The site on this target, a four helix bundle protein from Bacteroidota, is a largely helical surface where aromatic and aliphatic side chains lie among lysines, glutamates and small polar residues. A binder has to cover the greasy parts without stranding a charge away from water or from a partner.

Target sequence: MRNFKELKIWQKGFQIAINCFRITETFPQQEKFGLALQINKSGVSIPSNIAEGSSRSSDKDYNRFIEIALGSSFELETQLLIAREVKYGNQELIGNTLAILTEEEKMITAFRETLTTAEKPQAKS

The starting design is a 93-residue minibinder: DEYELNDDDYDAFKRFIKRMMKALEEKFNSDDDYDDEDEDDIEDEFEHFLKKNGFDPSDFKNKSPDDAFKFLEQFFPLYEEFLKKIRKRKKKK

All structures and binding outcomes here are predictions, with no experimental measurements behind them. Substitutions always refer to the binder, and each candidate is built from and compared with the reference, the best design so far. The first reference is the starting design, which cannot be placed on the target with confidence.

As a result of Y3W/D66R, predicted affinity toward the target is gained. The binder now takes up a defined position. Its loop residue Trp3 lies against target Trp10, Gln11 and Phe14, while Arg66 in helix 4 rests on target Phe4 and Ala51. The larger ring and the long arginine stem both plausibly suit these aromatic surroundings, though their contributions cannot be separated. This candidate becomes the reference.

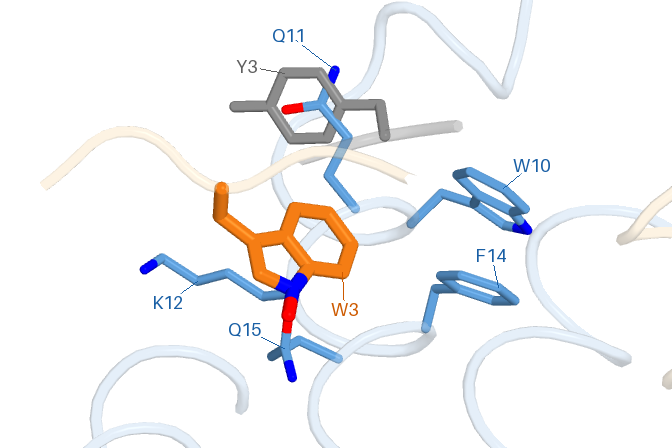
Y3W beside target Trp10, Gln11 and Phe14, with the old side chain in gray, the new one in orange and target residues in blue. Here and below, any dashes link polar atoms that lie close in one sampled model; only those that persist from model to model count as bonds in the text.

With F16Y/R66K, the modelled hold of the binder on the target is essentially unchanged. In helix 1, Tyr16 meets target Phe21 and Asn40 just as phenylalanine does. Lys66 keeps target Phe4 but not Ala51. Elsewhere, binder Glu73 loses its hydrogen bond to target Ser48, while binder Arg19 escapes the like charge of target Lys32, changes that may offset each other. The reference stays.

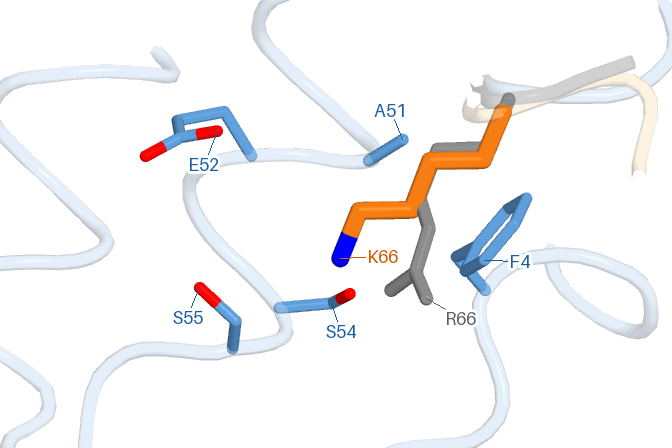
R66K with target Phe4, Ala51 and Glu52.

The predicted binding outcome for A23L/L83F, compared with the reference, is a loss. Both positions, in helices 1 and 4 respectively, still touch Phe33 in a target loop, and Leu23 also reaches target Lys32. The contacts do not explain the decline, although two enlarged side chains may crowd the same ring. Neither is kept.

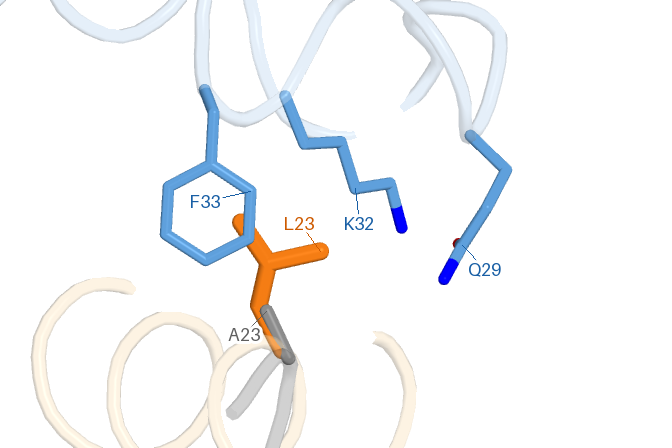
A23L with target Gln29, Lys32 and Phe33.

Our calculations indicate that W3F/L5G/A23I disfavors complex formation, and the candidate is set aside with no reliable placement. In the reference, Trp3 and Leu5 share target Phe14, and Ala23 touches target Phe33. A smaller ring and a glycine probably strip packing surface from the binder's loop, while the branched isoleucine may fit poorly in helix 1.

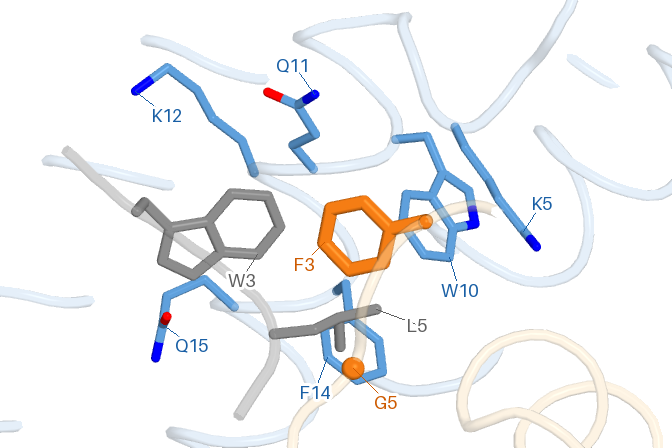
W3F/L5G with target Trp10, Gln11 and Phe14.

When it comes to E73N/Y79E, predicted binding gets much worse. The complex is no longer well defined, and the reference stands. In its helix 4, Glu73 hydrogen bonds to target Ser48 and Tyr79 covers target Phe33 and Leu37. Asparagine may be too short for the first role, and a carboxylate is a poor match for the second.

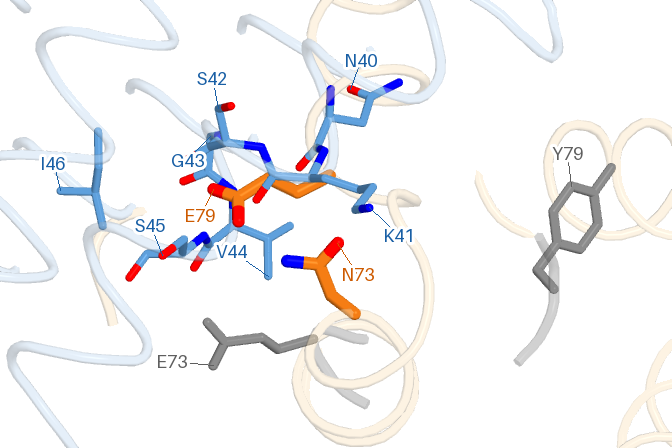
E73N/Y79E with the target stretch from Asn40 to Ile46.

As a result of F13D/F69Y, a great deal of predicted affinity is lost, along with any dependable binding geometry. Phe13 of the reference lies on target Phe21, and Phe69 nestles among target Phe14, Ala17, Val44, Pro47 and Ser48. Burying a charge at the first site or a hydroxyl at the second could each be costly. Both substitutions are dropped.

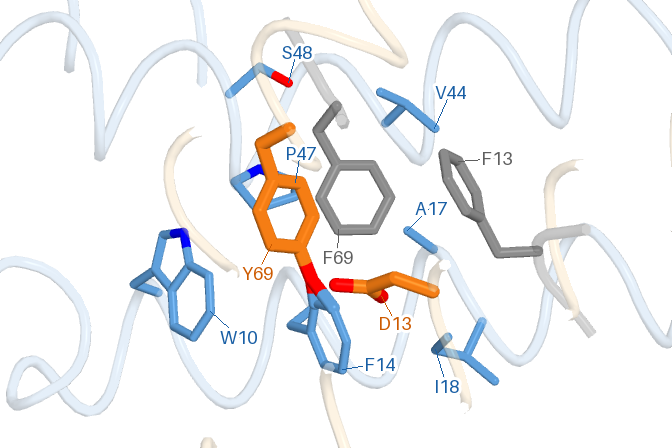
F13D/F69Y with target Phe14, Ala17, Val44 and Pro47.

With E26D/K27L, the computed hold on the target stays about the same. Both helix 1 positions keep their roles: Asp26 hydrogen bonds to target Gln29, and Leu27 replaces lysine against target Phe33. A salt bridge from binder Lys70 to target Glu52 disappears. With no net benefit, the pair is not carried forward.

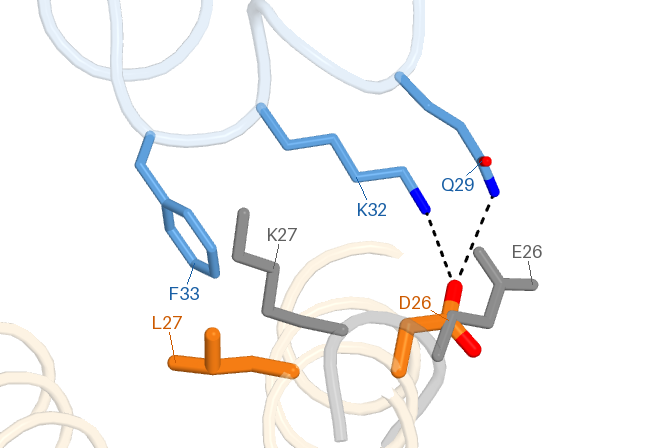
E26D/K27L with target Gln29, Lys32 and Phe33.

Set against the reference, the predicted outcome for F13Y/A23V/F76M is a loss. The candidate has no trustworthy position on the target and is discarded. Binder Phe76 spans target Leu37, Asn40, Lys41 and Val44, a surface that flexible methionine may cover less well. The new hydroxyl near target Phe21 or the branched valine near target Phe33 could equally be responsible.

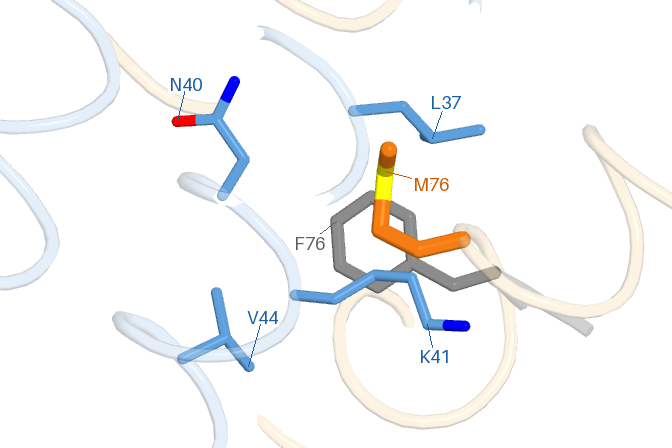
F76M with target Leu37, Asn40, Lys41 and Val44.

Our calculations indicate that A12L/F16Y strongly favors complex formation. In helix 1, Ala12 touches only target Arg22, whereas Leu12 also reaches target Phe21. Tyr16 stays on that ring but leaves target Asn40. Binder Phe13 gains target Ile18, binder Glu4 pairs with target Lys5, and binder Arg15 is no longer close to the like charge of target Arg22. Since F16Y brings no gain alongside R66K, the added leucine packing is the likelier cause, though it is not tested alone. This candidate becomes the reference.

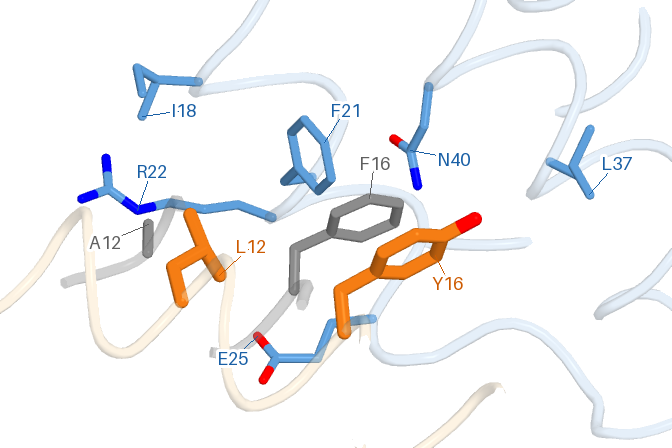
A12L/F16Y with target Ile18, Phe21, Arg22 and Asn40.

When it comes to L12W/F76Y, modelled binding gets far worse, and no convincing complex forms. Tryptophan may be too bulky for the space Leu12 fills beside target Phe21 and Arg22. Tyr76, meanwhile, would bring a hydroxyl to a contact that includes target Leu37 and Val44. The reference is retained.

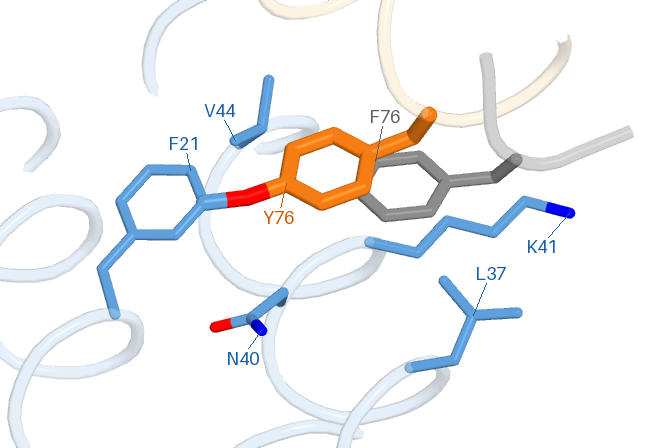
F76Y with target Phe21, Leu37 and Val44.

As a result of R15H/F76W, predicted affinity is lost. His15 in helix 1 gives up the salt bridge that arginine makes with target Glu25. Trp76 keeps the partners of Phe76 and adds target Phe21, but binder Leu72 and Glu80 come away from target Val44 and Leu37, respectively. The larger ring seems to gain contact at its neighbors' expense, and the pair is not adopted.

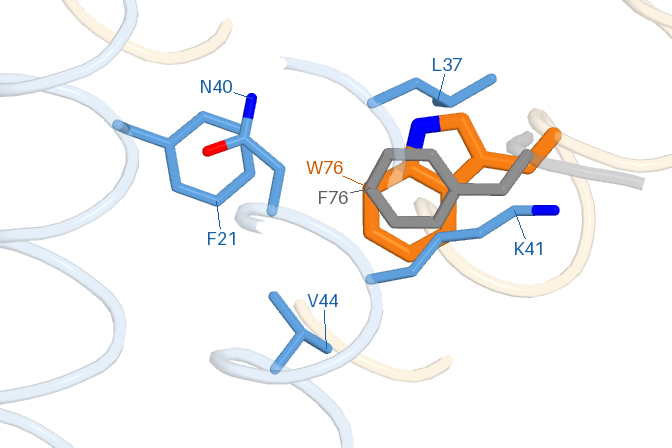
F76W with target Phe21, Leu37 and Val44.

With M20Y/K27R, the expected hold on the target loosens sharply, leaving the binder's position uncertain. In helix 1 of the reference, Met20 leans on target Lys32 and Lys27 on target Phe33. There may be little room for bulkier groups against this target loop. The reference stays.

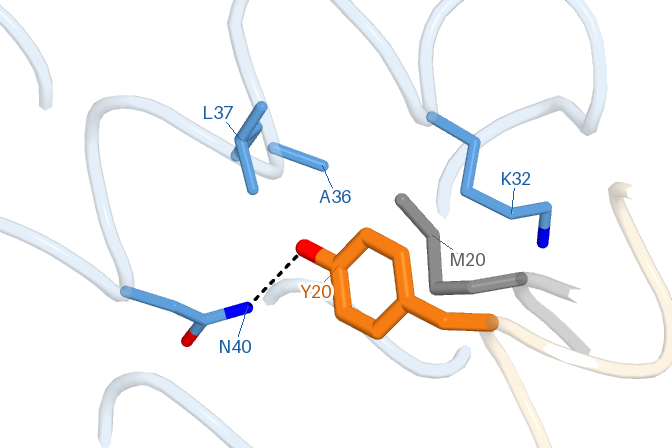
M20Y with target Lys32, Ala36 and Leu37.

The computed binding outcome for E4K/R15Q, relative to the reference, is a large loss. Neither new side chain holds a lasting contact, so the salt bridges to target Lys5 and Glu25 vanish, as does the one from binder Asp9 to target Arg22. New packing on target Ile18, Asn40 and Ser48 does not compensate, which suggests that charge pairing matters here. The candidate is dropped.

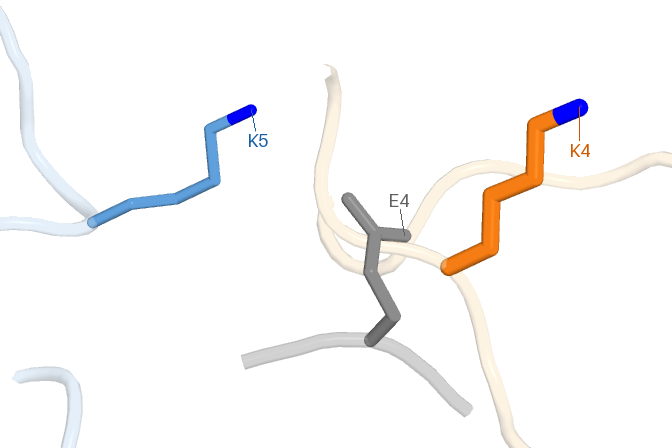
E4K with target Lys5.

Our calculations indicate that E4F/L72Y/E73M strongly disfavors complex formation. No reliable arrangement emerges, and the reference stands. Phe4 cannot replace the binder's salt bridge to target Lys5, nor Met73 its hydrogen bond to target Ser48. Tyr72 may also overfill the space that leucine occupies by target Phe21 and Val44.

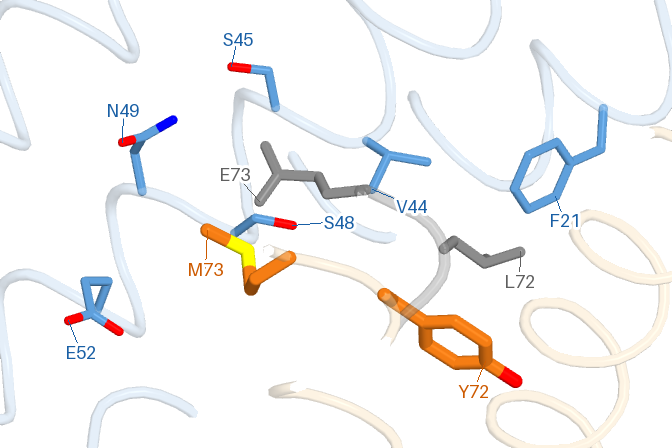
L72Y/E73M with target Phe21, Val44 and Ser48.

When it comes to L12A/M20P/F69Y, predicted binding gets much worse, and the candidate, which lacks a settled position, is discarded. Ala12 removes the leucine that reaches target Phe21, and proline is likely to distort helix 1 where Met20 meets target Lys32. Tyr69 again brings a hydroxyl to the mostly nonpolar patch around target Ala17 and Pro47. Any of these could contribute.

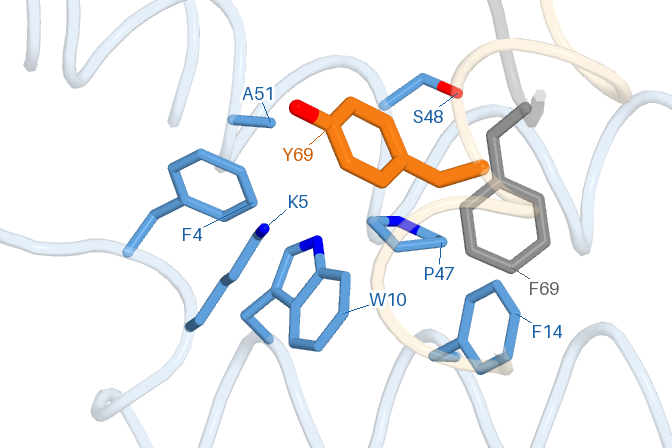
F69Y with target Trp10, Phe14, Pro47 and Ser48.

As a result of A23D/F76W, predicted affinity is neither clearly gained nor lost. Asp23 keeps target Phe33 and trades contact with target Lys32 for a hydrogen bond to target Gln29, while binder Arg66 pairs with target Glu52. Trp76 again adds target Phe21 as binder Leu72 leaves target Val44. Tryptophan can evidently be accommodated, hinting that the missing arginine matters in R15H/F76W, unless Asp23 is masking a cost here. The reference is unchanged.

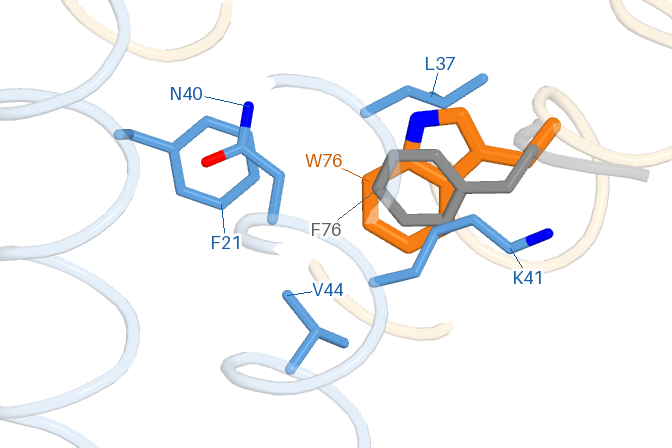
F76W with target Phe21, Leu37, Asn40 and Lys41.

With R66S/E73Q, the modelled hold on the target loosens. Ser66 still touches target Phe4, but Gln73 only grazes the target around Val44 and Ser48, where glutamate packs and forms a hydrogen bond. A neutral amide may be the weaker partner for that serine, and the short Ser66 also offers less surface. Neither is kept.

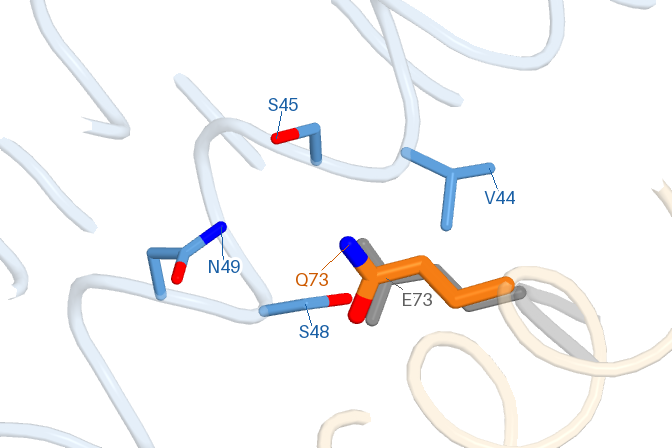
E73Q with target Val44, Ser45, Ser48 and Asn49.

The predicted binding outcome for D9E/P77D/L83V, compared with the reference, is a gain. Asp77 forms a salt bridge with target Lys41 where proline has no lasting contact, and removing proline may also steady helix 4. Glu9 stays on target Ile18 but loses the bridge to target Arg22, and Val83 lets go of target Phe33. Binder Tyr16 regains target Asn40, and Tyr16 and Arg19 hydrogen bond to the target backbone at Leu37 and Glu25, respectively. P77D is a plausible but unisolated cause, and all three substitutions are carried forward.

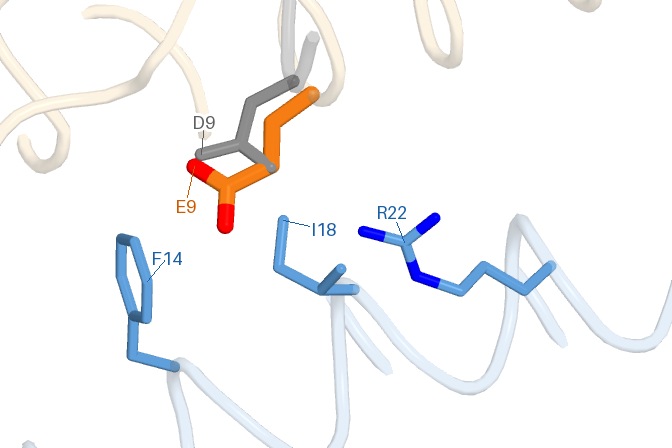
D9E with target Phe14, Ile18 and Arg22.

That candidate is the best design overall. It carries Y3W/D9E/A12L/F16Y/D66R/P77D/L83V, has a confidently modelled interface, and is predicted to bind far better than the starting design.

Final sequence: DEWELNDDEYDLFKRYIKRMMKALEEKFNSDDDYDDEDEDDIEDEFEHFLKKNGFDPSDFKNKSPRDAFKFLEQFFDLYEEFVKKIRKRKKKK

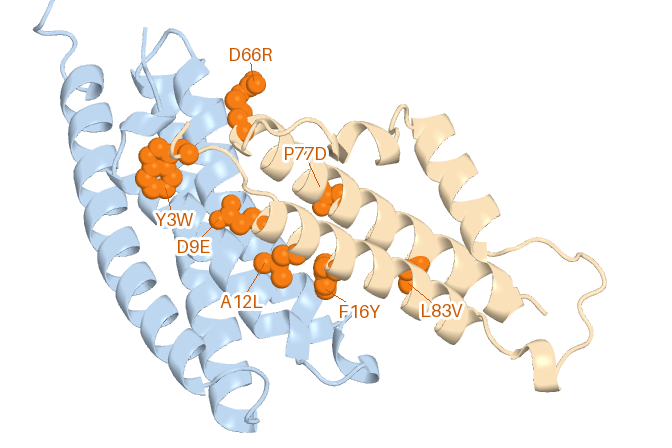
The whole final complex, with the target in pale blue, the binder in pale orange and side chains that differ from the start as orange spheres.

The predictions favor a binder that lays nonpolar side chains from helices 1 and 4 across the target's hydrophobic surface. Binder Leu12, Phe13, Tyr16, Leu72 and Phe76 gather around target Phe21, and Phe69 sits among target Phe14, Ala17, Val44 and Pro47. On either side, large aromatics suit position 3, against target Trp10 and Phe14, and position 79, against target Phe33 and Leu37.

Around this core, they favor matched polar partners: an acid at binder position 4 for target Lys5, arginine at 15 for target Glu25, glutamate at 73 for target Ser48, and acids at 77 and 80 for target Lys41. Arginine at 66 supplies a long side chain against target Phe4.

Because the substitutions come in groups, the things to avoid are inferred. Candidates predicted to bind worse tend to add hydroxyls or charges at binder positions 13, 69, 72 or 76, remove the polar pairings at 4, 15 or 73, or put larger hydrophobic residues at 20 or 23 beside the target's Phe33 loop. Proline within either contacting helix is probably best avoided too.